# Substitutions in a minibinder against Hypp759

The starting design is a 69-residue minibinder that lays two helices across the Hypp759 protein of Branchiostoma. None of these binders was made or tested; all structures and outcomes are computed.

Target sequence, possibly a single domain: MCVLKKNNFDSVLKVEIVDSRGQTVRCRKSLLYGQSEFFREKFAKQAIQTEEKTVVTLGEGIRAEDLRSLLEMLKKGRVSSDISKVFRVASVAKKLRFQTALALCRERVLLELGENNCASIARTAHLLNLPDLENAALEFAPNNVNWK

Starting binder: SEIERQMAEVQRERIRLQEEYRRLLRNPPGNRRARRRVKERLEELADIYEKLFERLEKEEEEEEEEEEQ

Backbone model:
């Protein structure tokens, strides 16, 4: 059993995640390890660093704000009402392999589907390479929308 | 842990209900009441998941404190 020093448990248990613009997110390593294959692999490759702050740099195209929204969604077990933000979070969840978060985003989009947005949702899901969502929107559209 | 098992069960049921919701979209006017019931159940499961997540975080904090002793 590893004994942690008193006042540095935050630095051992926490990670600072930095995007390409310098914006940051702090959270527990245990959350990321349990929820993201990307972070599991990142932490496995880092040497044993029990007393120093862990920093992970995100690749281009991943914003800290969207990761923060993703993490809040995991804590709440639900997704915000803004569909465009849902798709941004889903993109991050796919890139960083947060399967639970991705499933929550899929749920939110399914519940939002209607005649007025199914084509837009299908298009966005296609562009983001989210085939389950794309297929759901396409199945809705042919059955329920007058084409042309 | 038991909390993690319960969270996994909640997520499995949510995925099953998502598939049911998707099937009910094939007849939107005829399945409106059924879709509403599924949506309400999904919101209940979201509440359950949130409480389990809070308990999991507390359990992990308690375990870490015990290991420090």
């Amino acid at each position: 059993m590893c004994v942690l020093k008193k006042n540095n448990f935050d630095s051992v248990l926490k990670v600072e995640i930095v995007d390409s613009r310098g914006q940051t997110v702090r959270c527990r390593k245990s959350l990321l390890y349990g929820q993201s294959e990307f972070f599991r692999e990142k932490f496995a490759k880092q040497a044993i660093q029990t007393e120093e702050k862990t920093v992970v740099t995100l690749g281009e195209g991943i914003r800290a704000e969207d990761l923060r929204s993703l993490l809040e969604m995991l804590k709440k077990g639900r997704v915000s009402s803004d569909i465009s933000k849902v798709f941004r979070v889903a993109s991050v969840a796919k890139k960083l392999r947060f399967q639970t978060a991705l499933a929550l985003c899929r749920e939110r989009v399914l519940l939002e589907l209607g005649e007025n947005n199914c084509a837009s949702i299908a298009r966005t899901a296609h562009l983001l390479n989210l085939p389950d969502l794309e297929n759901a929107a396409l199945e809705f559209a042919p059955n329920n929308v007058n084409w042309k | 842990s038991e909390i993690e098992r319960q969270m996994a069960e909640v997520q499995r049921e949510r995925i099953r209900l998502q598939e049911e919701y998707r099937r009910l979209l094939r007849n939107p006017p005829g399945n409106r009441r059924a879709r509403r019931r599924v949506k309400e159940r999904l919101e209940e499961l979201a509440d359950i998941y949130e409480k389990l997540f809070e308990r999991l975080e507390k359990e992990e904090e308690e375990e870490e404190e015990e290991e420090e002793q």

In the binder's first helix, Arg14 and Gln18 engage target Glu107, Tyr21 lies against target Leu110 and Leu111, and Arg22 pairs with target Glu139. In the second, Asp47 and Glu50 form salt bridges with target Arg78, while Tyr49 rests on target Gly77 and Phe53 on target Leu31 and Lys75.

Mutant 1. E64L+E68N replaces Glu64, which touches target Leu13 and pairs with target Arg28, and Glu68, which has no steady partner. Should these substitutions be made, predicted recognition of the target will continue essentially unaltered. Leu64 meets target Phe9 and Leu13, perhaps offsetting the lost salt bridge with nonpolar contact. The starting design stays.

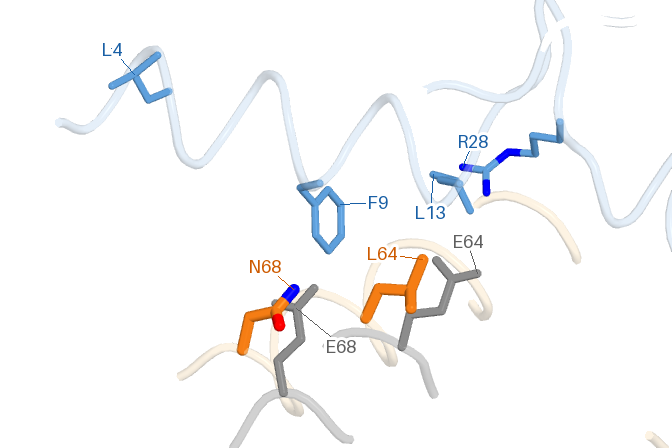
E64L+E68N near target Phe9, Leu13 and Arg28, with old side chains gray, new ones orange and target residues blue. Here and below, any dashes link polar atoms that lie close in one sampled model; the description keeps to bonds found in a majority of the models.

Mutant 2. E50L+F53L alters Glu50, which contacts target Lys76 and Arg78, and Phe53, which covers target Leu31 and Lys75. For predicted binding, the pair is highly detrimental. Leu50 cannot form the salt bridge to Arg78, and Leu53 only grazes the target's lysines. Weakening these neighboring contacts together may loosen the second helix.

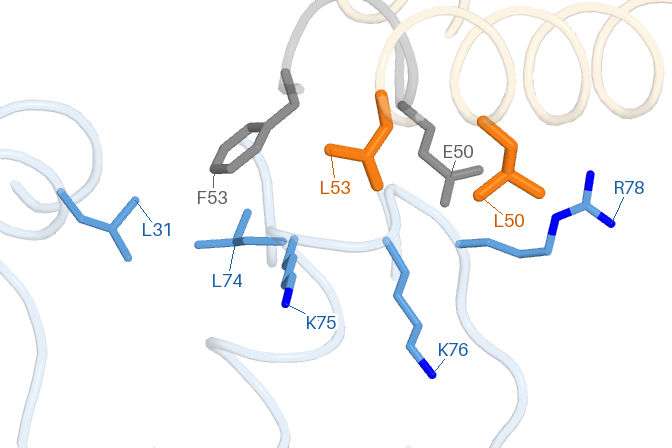
E50L+F53L beside target Leu31, Lys75, Lys76 and Arg78.

Mutant 3. A46D+E64F changes Ala46, set against target Arg78, and Glu64, the partner of target Arg28. Modelled binding afterward is much weaker. Phe64 finds target Phe9, Val12 and Leu13, but the binder shifts and its Arg14 loses a hydrogen bond to target Gly77. Aspartate may fit poorly in alanine's space despite the nearby positive charge, though its effect is not isolated.

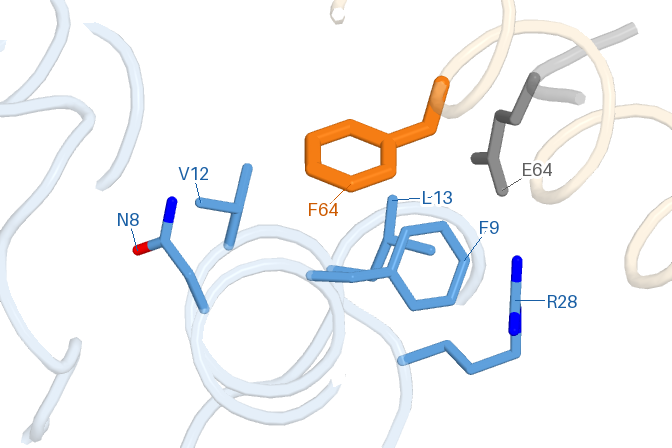
E64F among target Phe9, Val12, Leu13 and Arg28.

Mutant 4. P28I+E57M replaces Pro28 and Glu57, which brush target Phe140 and Lys75, respectively. By the model's reckoning, this mutant binds about as well as the best design so far. Ile28 lies against target Phe140 and Asn144, while Met57 finds no lasting partner. Extra contact at this edge seems to add little.

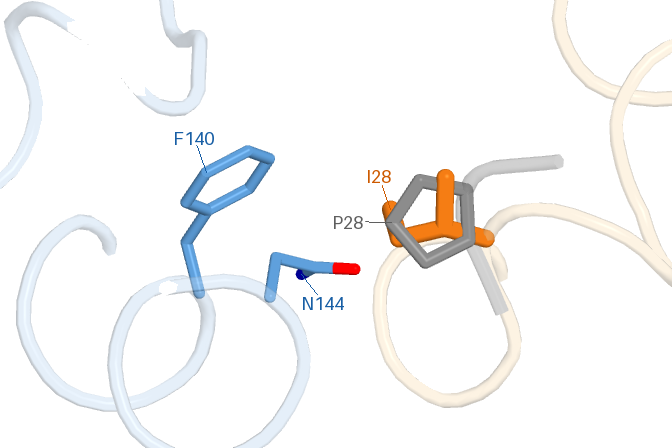
P28I beside target Phe140 and Asn144.

Mutant 5. Consider Q18R+R22A, where Gln18 contacts target Glu107 and Leu110, and Arg22 contacts target Ala136 and Glu139. The pair is predicted to hurt binding severely. Arg18 gains a salt bridge to Glu107 but leaves Leu110, and Ala22 scarcely reaches the target. The new charge pair apparently cannot replace the contacts surrendered.

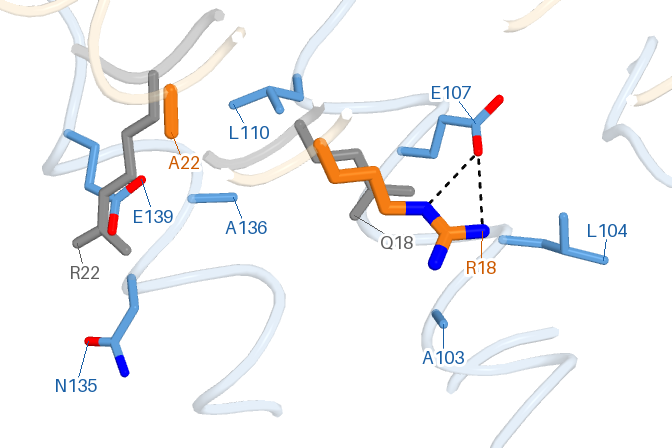
Q18R+R22A facing target Glu107, Leu110, Ala136 and Glu139.

Mutant 6. R14H+E61Q replaces Arg14, which links the target's Gly77 backbone and Glu107, and Glu61, which skims target Arg28. Should this change be made, recognition is expected to deteriorate sharply. Neither new residue holds the target, and the binder shifts. Histidine, shorter and mostly uncharged, probably cannot maintain arginine's polar links.

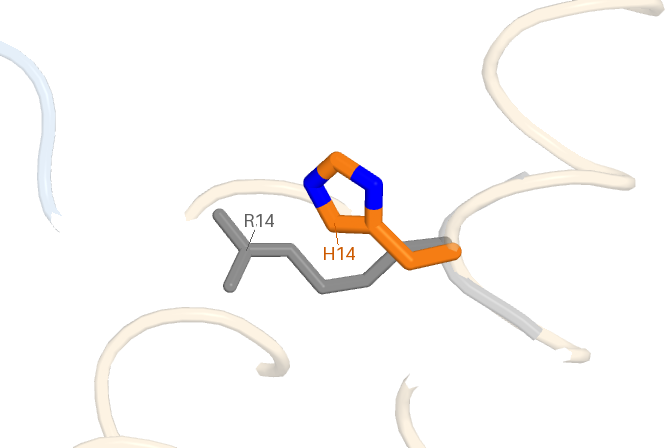
R14H, with the old binder superimposed on the new pose and no target residue near enough to draw.

Mutant 7. D47F+F53Y alters Asp47, paired with target Arg78, and Phe53, resting on target Leu31 and Lys75. For computed binding, the change is strongly detrimental. Phe47 makes no steady contact, and Tyr53 touches target Lys75 and Lys76 but leaves Leu31. Either the missing salt bridge or the more polar ring could be responsible.

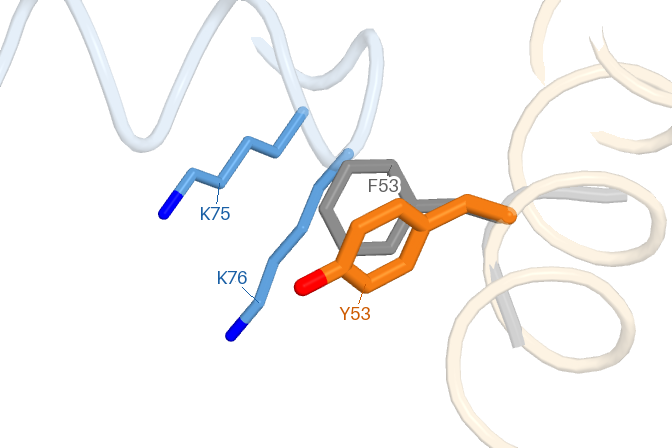
F53Y near target Lys75 and Lys76, with the old binder superimposed on the new pose.

Mutant 8. E19D+R22Q changes Glu19, which has no stable partner, and Arg22, which meets target Ala136 and Glu139. Predicted binding afterward is stronger. Asp19 forms a salt bridge with target Arg106, while Gln22 hydrogen-bonds to target Arg106 and Glu139 and touches Leu110. An amide both donates and accepts hydrogen bonds, which plausibly suits a site between opposite charges. Both substitutions are carried forward.

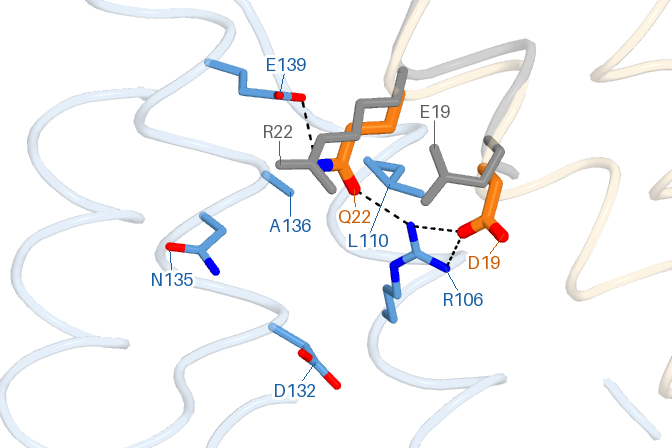
E19D+R22Q facing target Arg106, Leu110, Ala136 and Glu139.

Mutant 9. R14Y+D19M removes Arg14, bonded to target Gly77 and Glu107, and Asp19, paired with target Arg106. By the model's reckoning, this mutant is a far weaker binder than the best design so far. It cannot be placed reliably on the target, so its contacts are unknown. Loss of both charged side chains is a plausible cause.

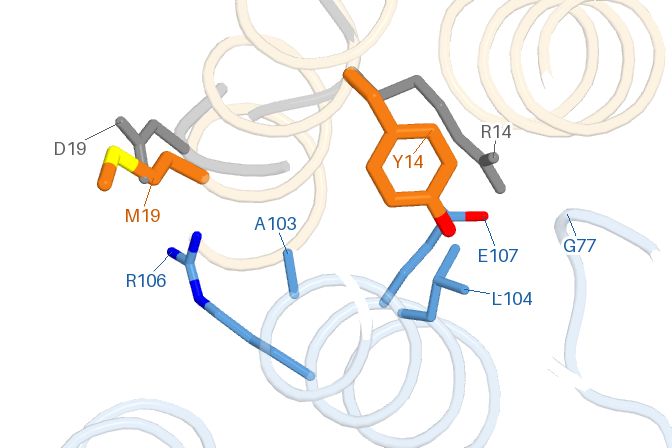
R14Y+D19M superimposed on the earlier design's pose, near target Gly77, Arg106 and Glu107.

Mutant 10. Take I15V+A46T, where Ile15 lightly touches target Ala103 and Arg106, and Ala46 abuts target Arg78. The pair hurts modelled binding. Val15 grazes only Ala103, and Thr46 still meets Arg78, so the contacts explain little. Threonine favors helices less than alanine does, which may contribute.

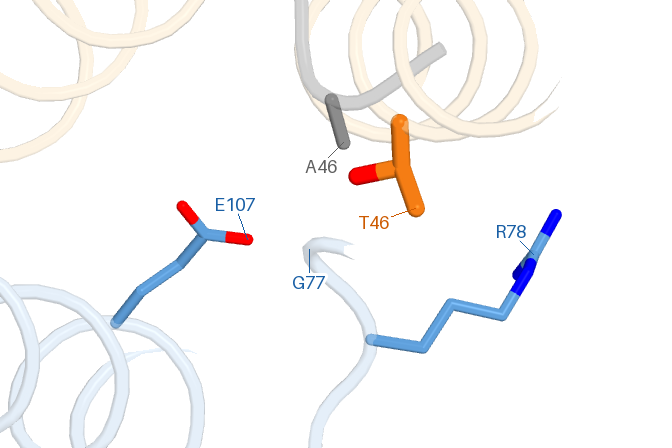
A46T beside target Gly77, Arg78 and Glu107.

Mutant 11. Q22W+D47W replaces Gln22, hydrogen-bonded to target Arg106 and Glu139, and Asp47, paired with target Arg78. Should both be made, predicted recognition will deteriorate greatly. Trp22 stays against the target without those hydrogen bonds, Trp47 finds no steady partner, and binder Gln18 loses its bond to target Glu107. Bulk seems a poor substitute for polar pairing here.

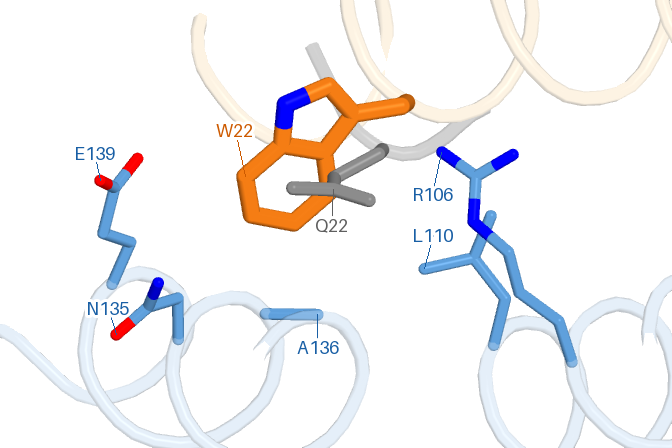
Q22W near target Arg106, Leu110, Ala136 and Glu139.

Mutant 12. Q11M+Y49W changes Gln11, lying on target Thr100, and Tyr49, lying on target Gly77. For predicted binding, the pair is beneficial. Met11 extends its contact to target Leu104. Trp49 covers target Gly77 and Thr100 and hydrogen-bonds to the backbone of target Leu74. Together they probably bury this patch more fully, and both are carried forward.

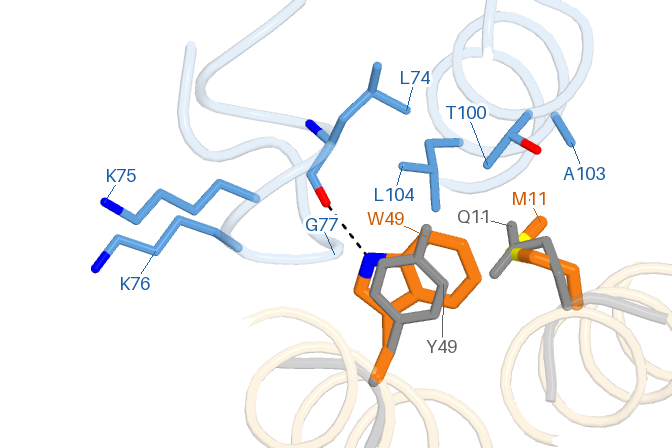
Q11M+Y49W around target Leu74, Gly77, Thr100 and Leu104.

Mutant 13. L25M+P29E alters Leu25, which touches target Phe140, and Pro29, which has no steady contact. Computed binding afterward is about the same. Met25 adds target Leu113 and a backbone hydrogen bond with target Asn144, while binder Pro28 leaves Phe140 and Glu29 remains unengaged. These changes may cancel, and the pair is not kept.

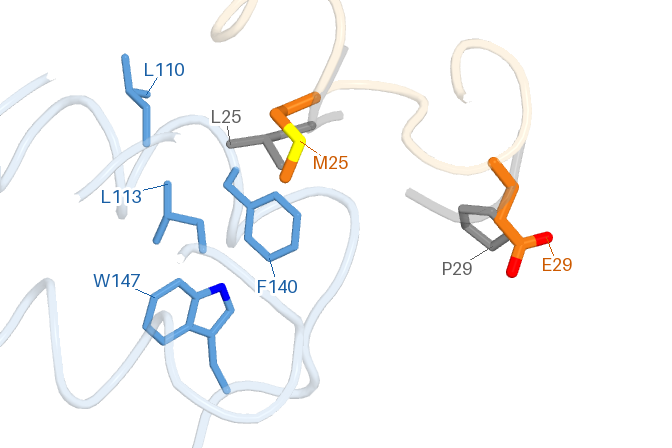
L25M+P29E near target Leu110, Leu113 and Phe140.

Mutant 14. Consider D19H+D47S, which removes the aspartates paired with target Arg106 and Arg78. It hardly changes predicted binding. His19 has no lasting partner, but Ser47 hydrogen-bonds to Arg78. This suggests that the salt bridge at binder position 19 is dispensable and that a small polar residue can serve at 47.

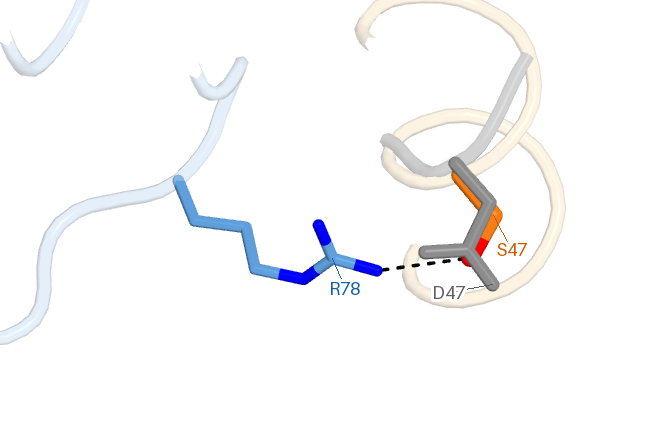
D47S beside target Arg78.

Mutant 15. L42F+E50Q replaces Leu42, against target Glu107, and Glu50, now paired with target Lys76 and Arg78. Should these substitutions be made, recognition is expected to continue much as before. Phe42 also reaches target Leu111, and Gln50 hydrogen-bonds to Arg78, possibly compensating for the lost charge.

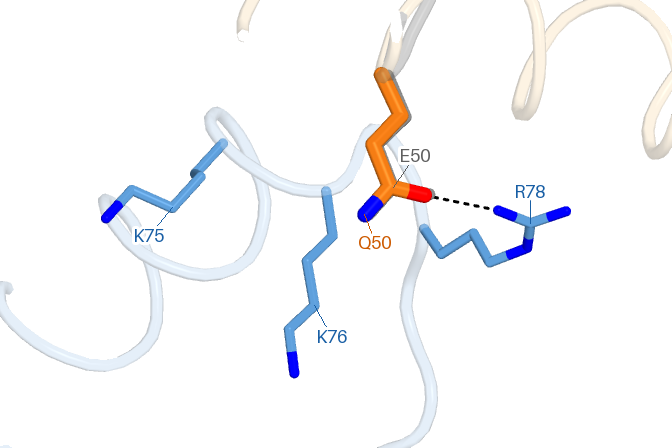
E50Q near target Lys75, Lys76 and Arg78.

Mutant 16. Y21F+E64P changes Tyr21, on target Leu110 and Leu111, and Glu64, by target Leu13 and Arg28. For modelled binding, the pair is roughly neutral. Phe21 retains both leucines, whereas Pro64 disengages. Neither the tyrosine hydroxyl nor the contacts of binder position 64 appear necessary.

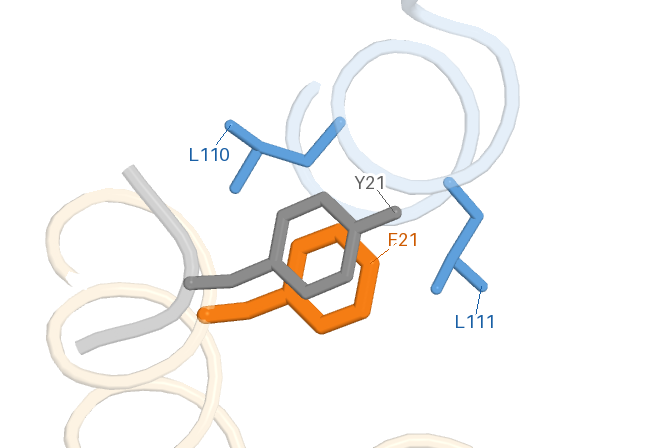
Y21F against target Leu110 and Leu111.

Mutant 17. L25A+E50A trims Leu25, which meets target Phe140, and Glu50, which pairs with target Lys76 and Arg78. Predicted binding afterward is essentially the same. The alanines still touch Phe140 and Lys76, respectively, and binder Glu43 gains a backbone hydrogen bond with Arg78. That bond may help offset the lost salt bridges.

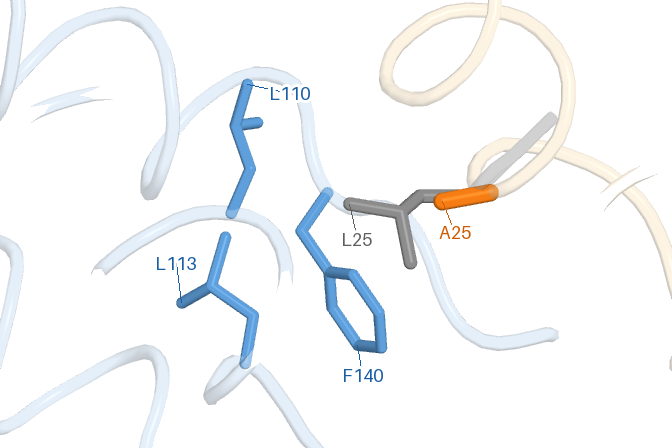
L25A near target Leu110, Leu113 and Phe140.

Mutant 18. R14Q+E61G replaces Arg14, bonded to target Gly77 and Glu107, and Glu61, which brushes target Arg28. By the model's reckoning, this mutant roughly matches the best design so far. Gln14 hydrogen-bonds to Glu107, as does binder Gln18. In this background, a neutral polar link to that glutamate apparently suffices.

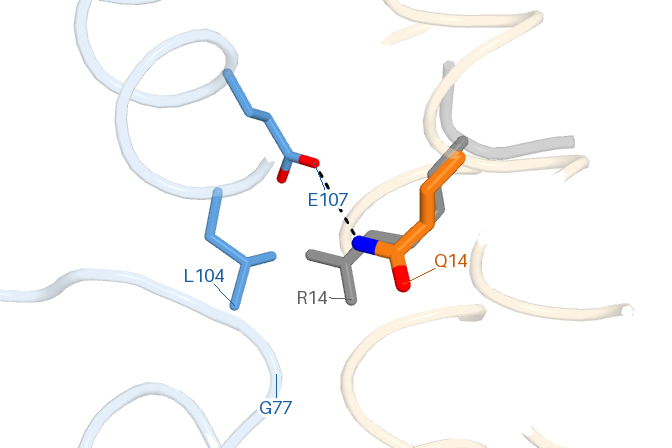
R14Q facing target Gly77, Leu104 and Glu107.

Mutant 19. Take F53L+E68L, where Phe53 covers target Leu31, Leu74 and Lys75, and Glu68 is unengaged. The pair leaves predicted binding about where it was. Leu68 stays free, and Leu53 holds Leu31 and Lys75, unlike in mutant 2. The binder's Trp49 or retained Glu50 may make the smaller side chain tolerable.

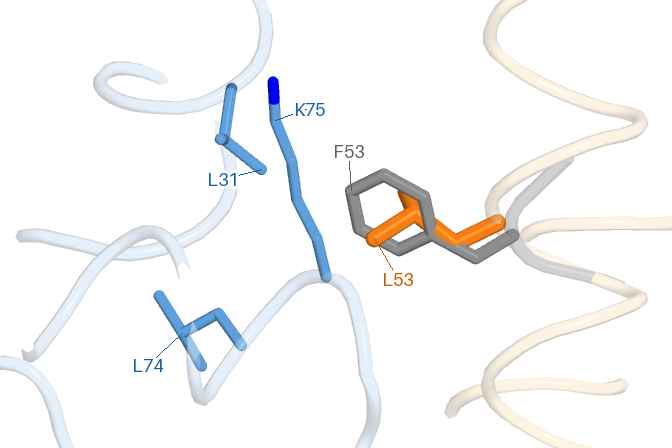
F53L beside target Leu31, Leu74 and Lys75.

The best design overall is mutant 12, which carries Q11M+E19D+R22Q+Y49W. It is predicted to bind far better than the starting design, with a confidently modelled interface.

Final binder: SEIERQMAEVMRERIRLQDEYQRLLRNPPGNRRARRRVKERLEELADIWEKLFERLEKEEEEEEEEEEQ

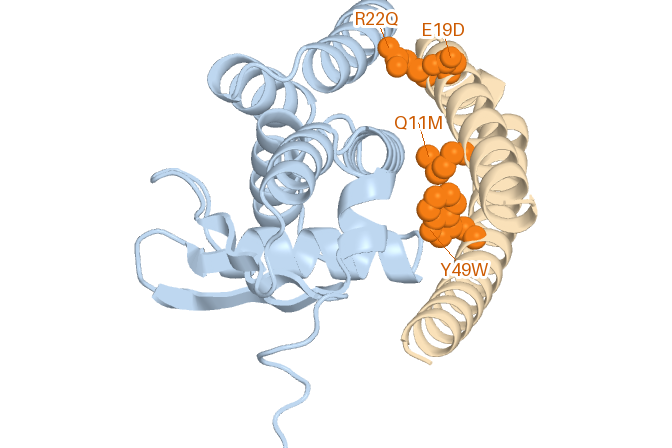
The final complex, with the target pale blue, the binder pale orange and the side chains of Q11M+E19D+R22Q+Y49W as orange spheres.

The predictions favor a binder whose first helix answers the target's Arg106, Glu107 and Glu139 with polar side chains: arginine or glutamine at 14, and glutamine at 18 and 22. Gln22 arrives together with Asp19, whose salt bridge seems optional. They also favor binder Met11 and Trp49, tested only jointly, around target Thr100, and are consistent with an aromatic ring at 21 over target Leu110 and Leu111. Along the second helix, the preferred pattern is alanine at 46, a small polar partner for target Arg78 at 47, and a nonpolar residue at 53 that reaches target Leu31.

Binder positions 25, 28, 64 and 68 tolerate change without predicted gain. The substitutions to avoid, each judged only within a pair, are rings at 14 or 47, arginine at 18, alanine or tryptophan at 22, aspartate or threonine at 46, tyrosine at 53, and leucines at 50 and 53 together.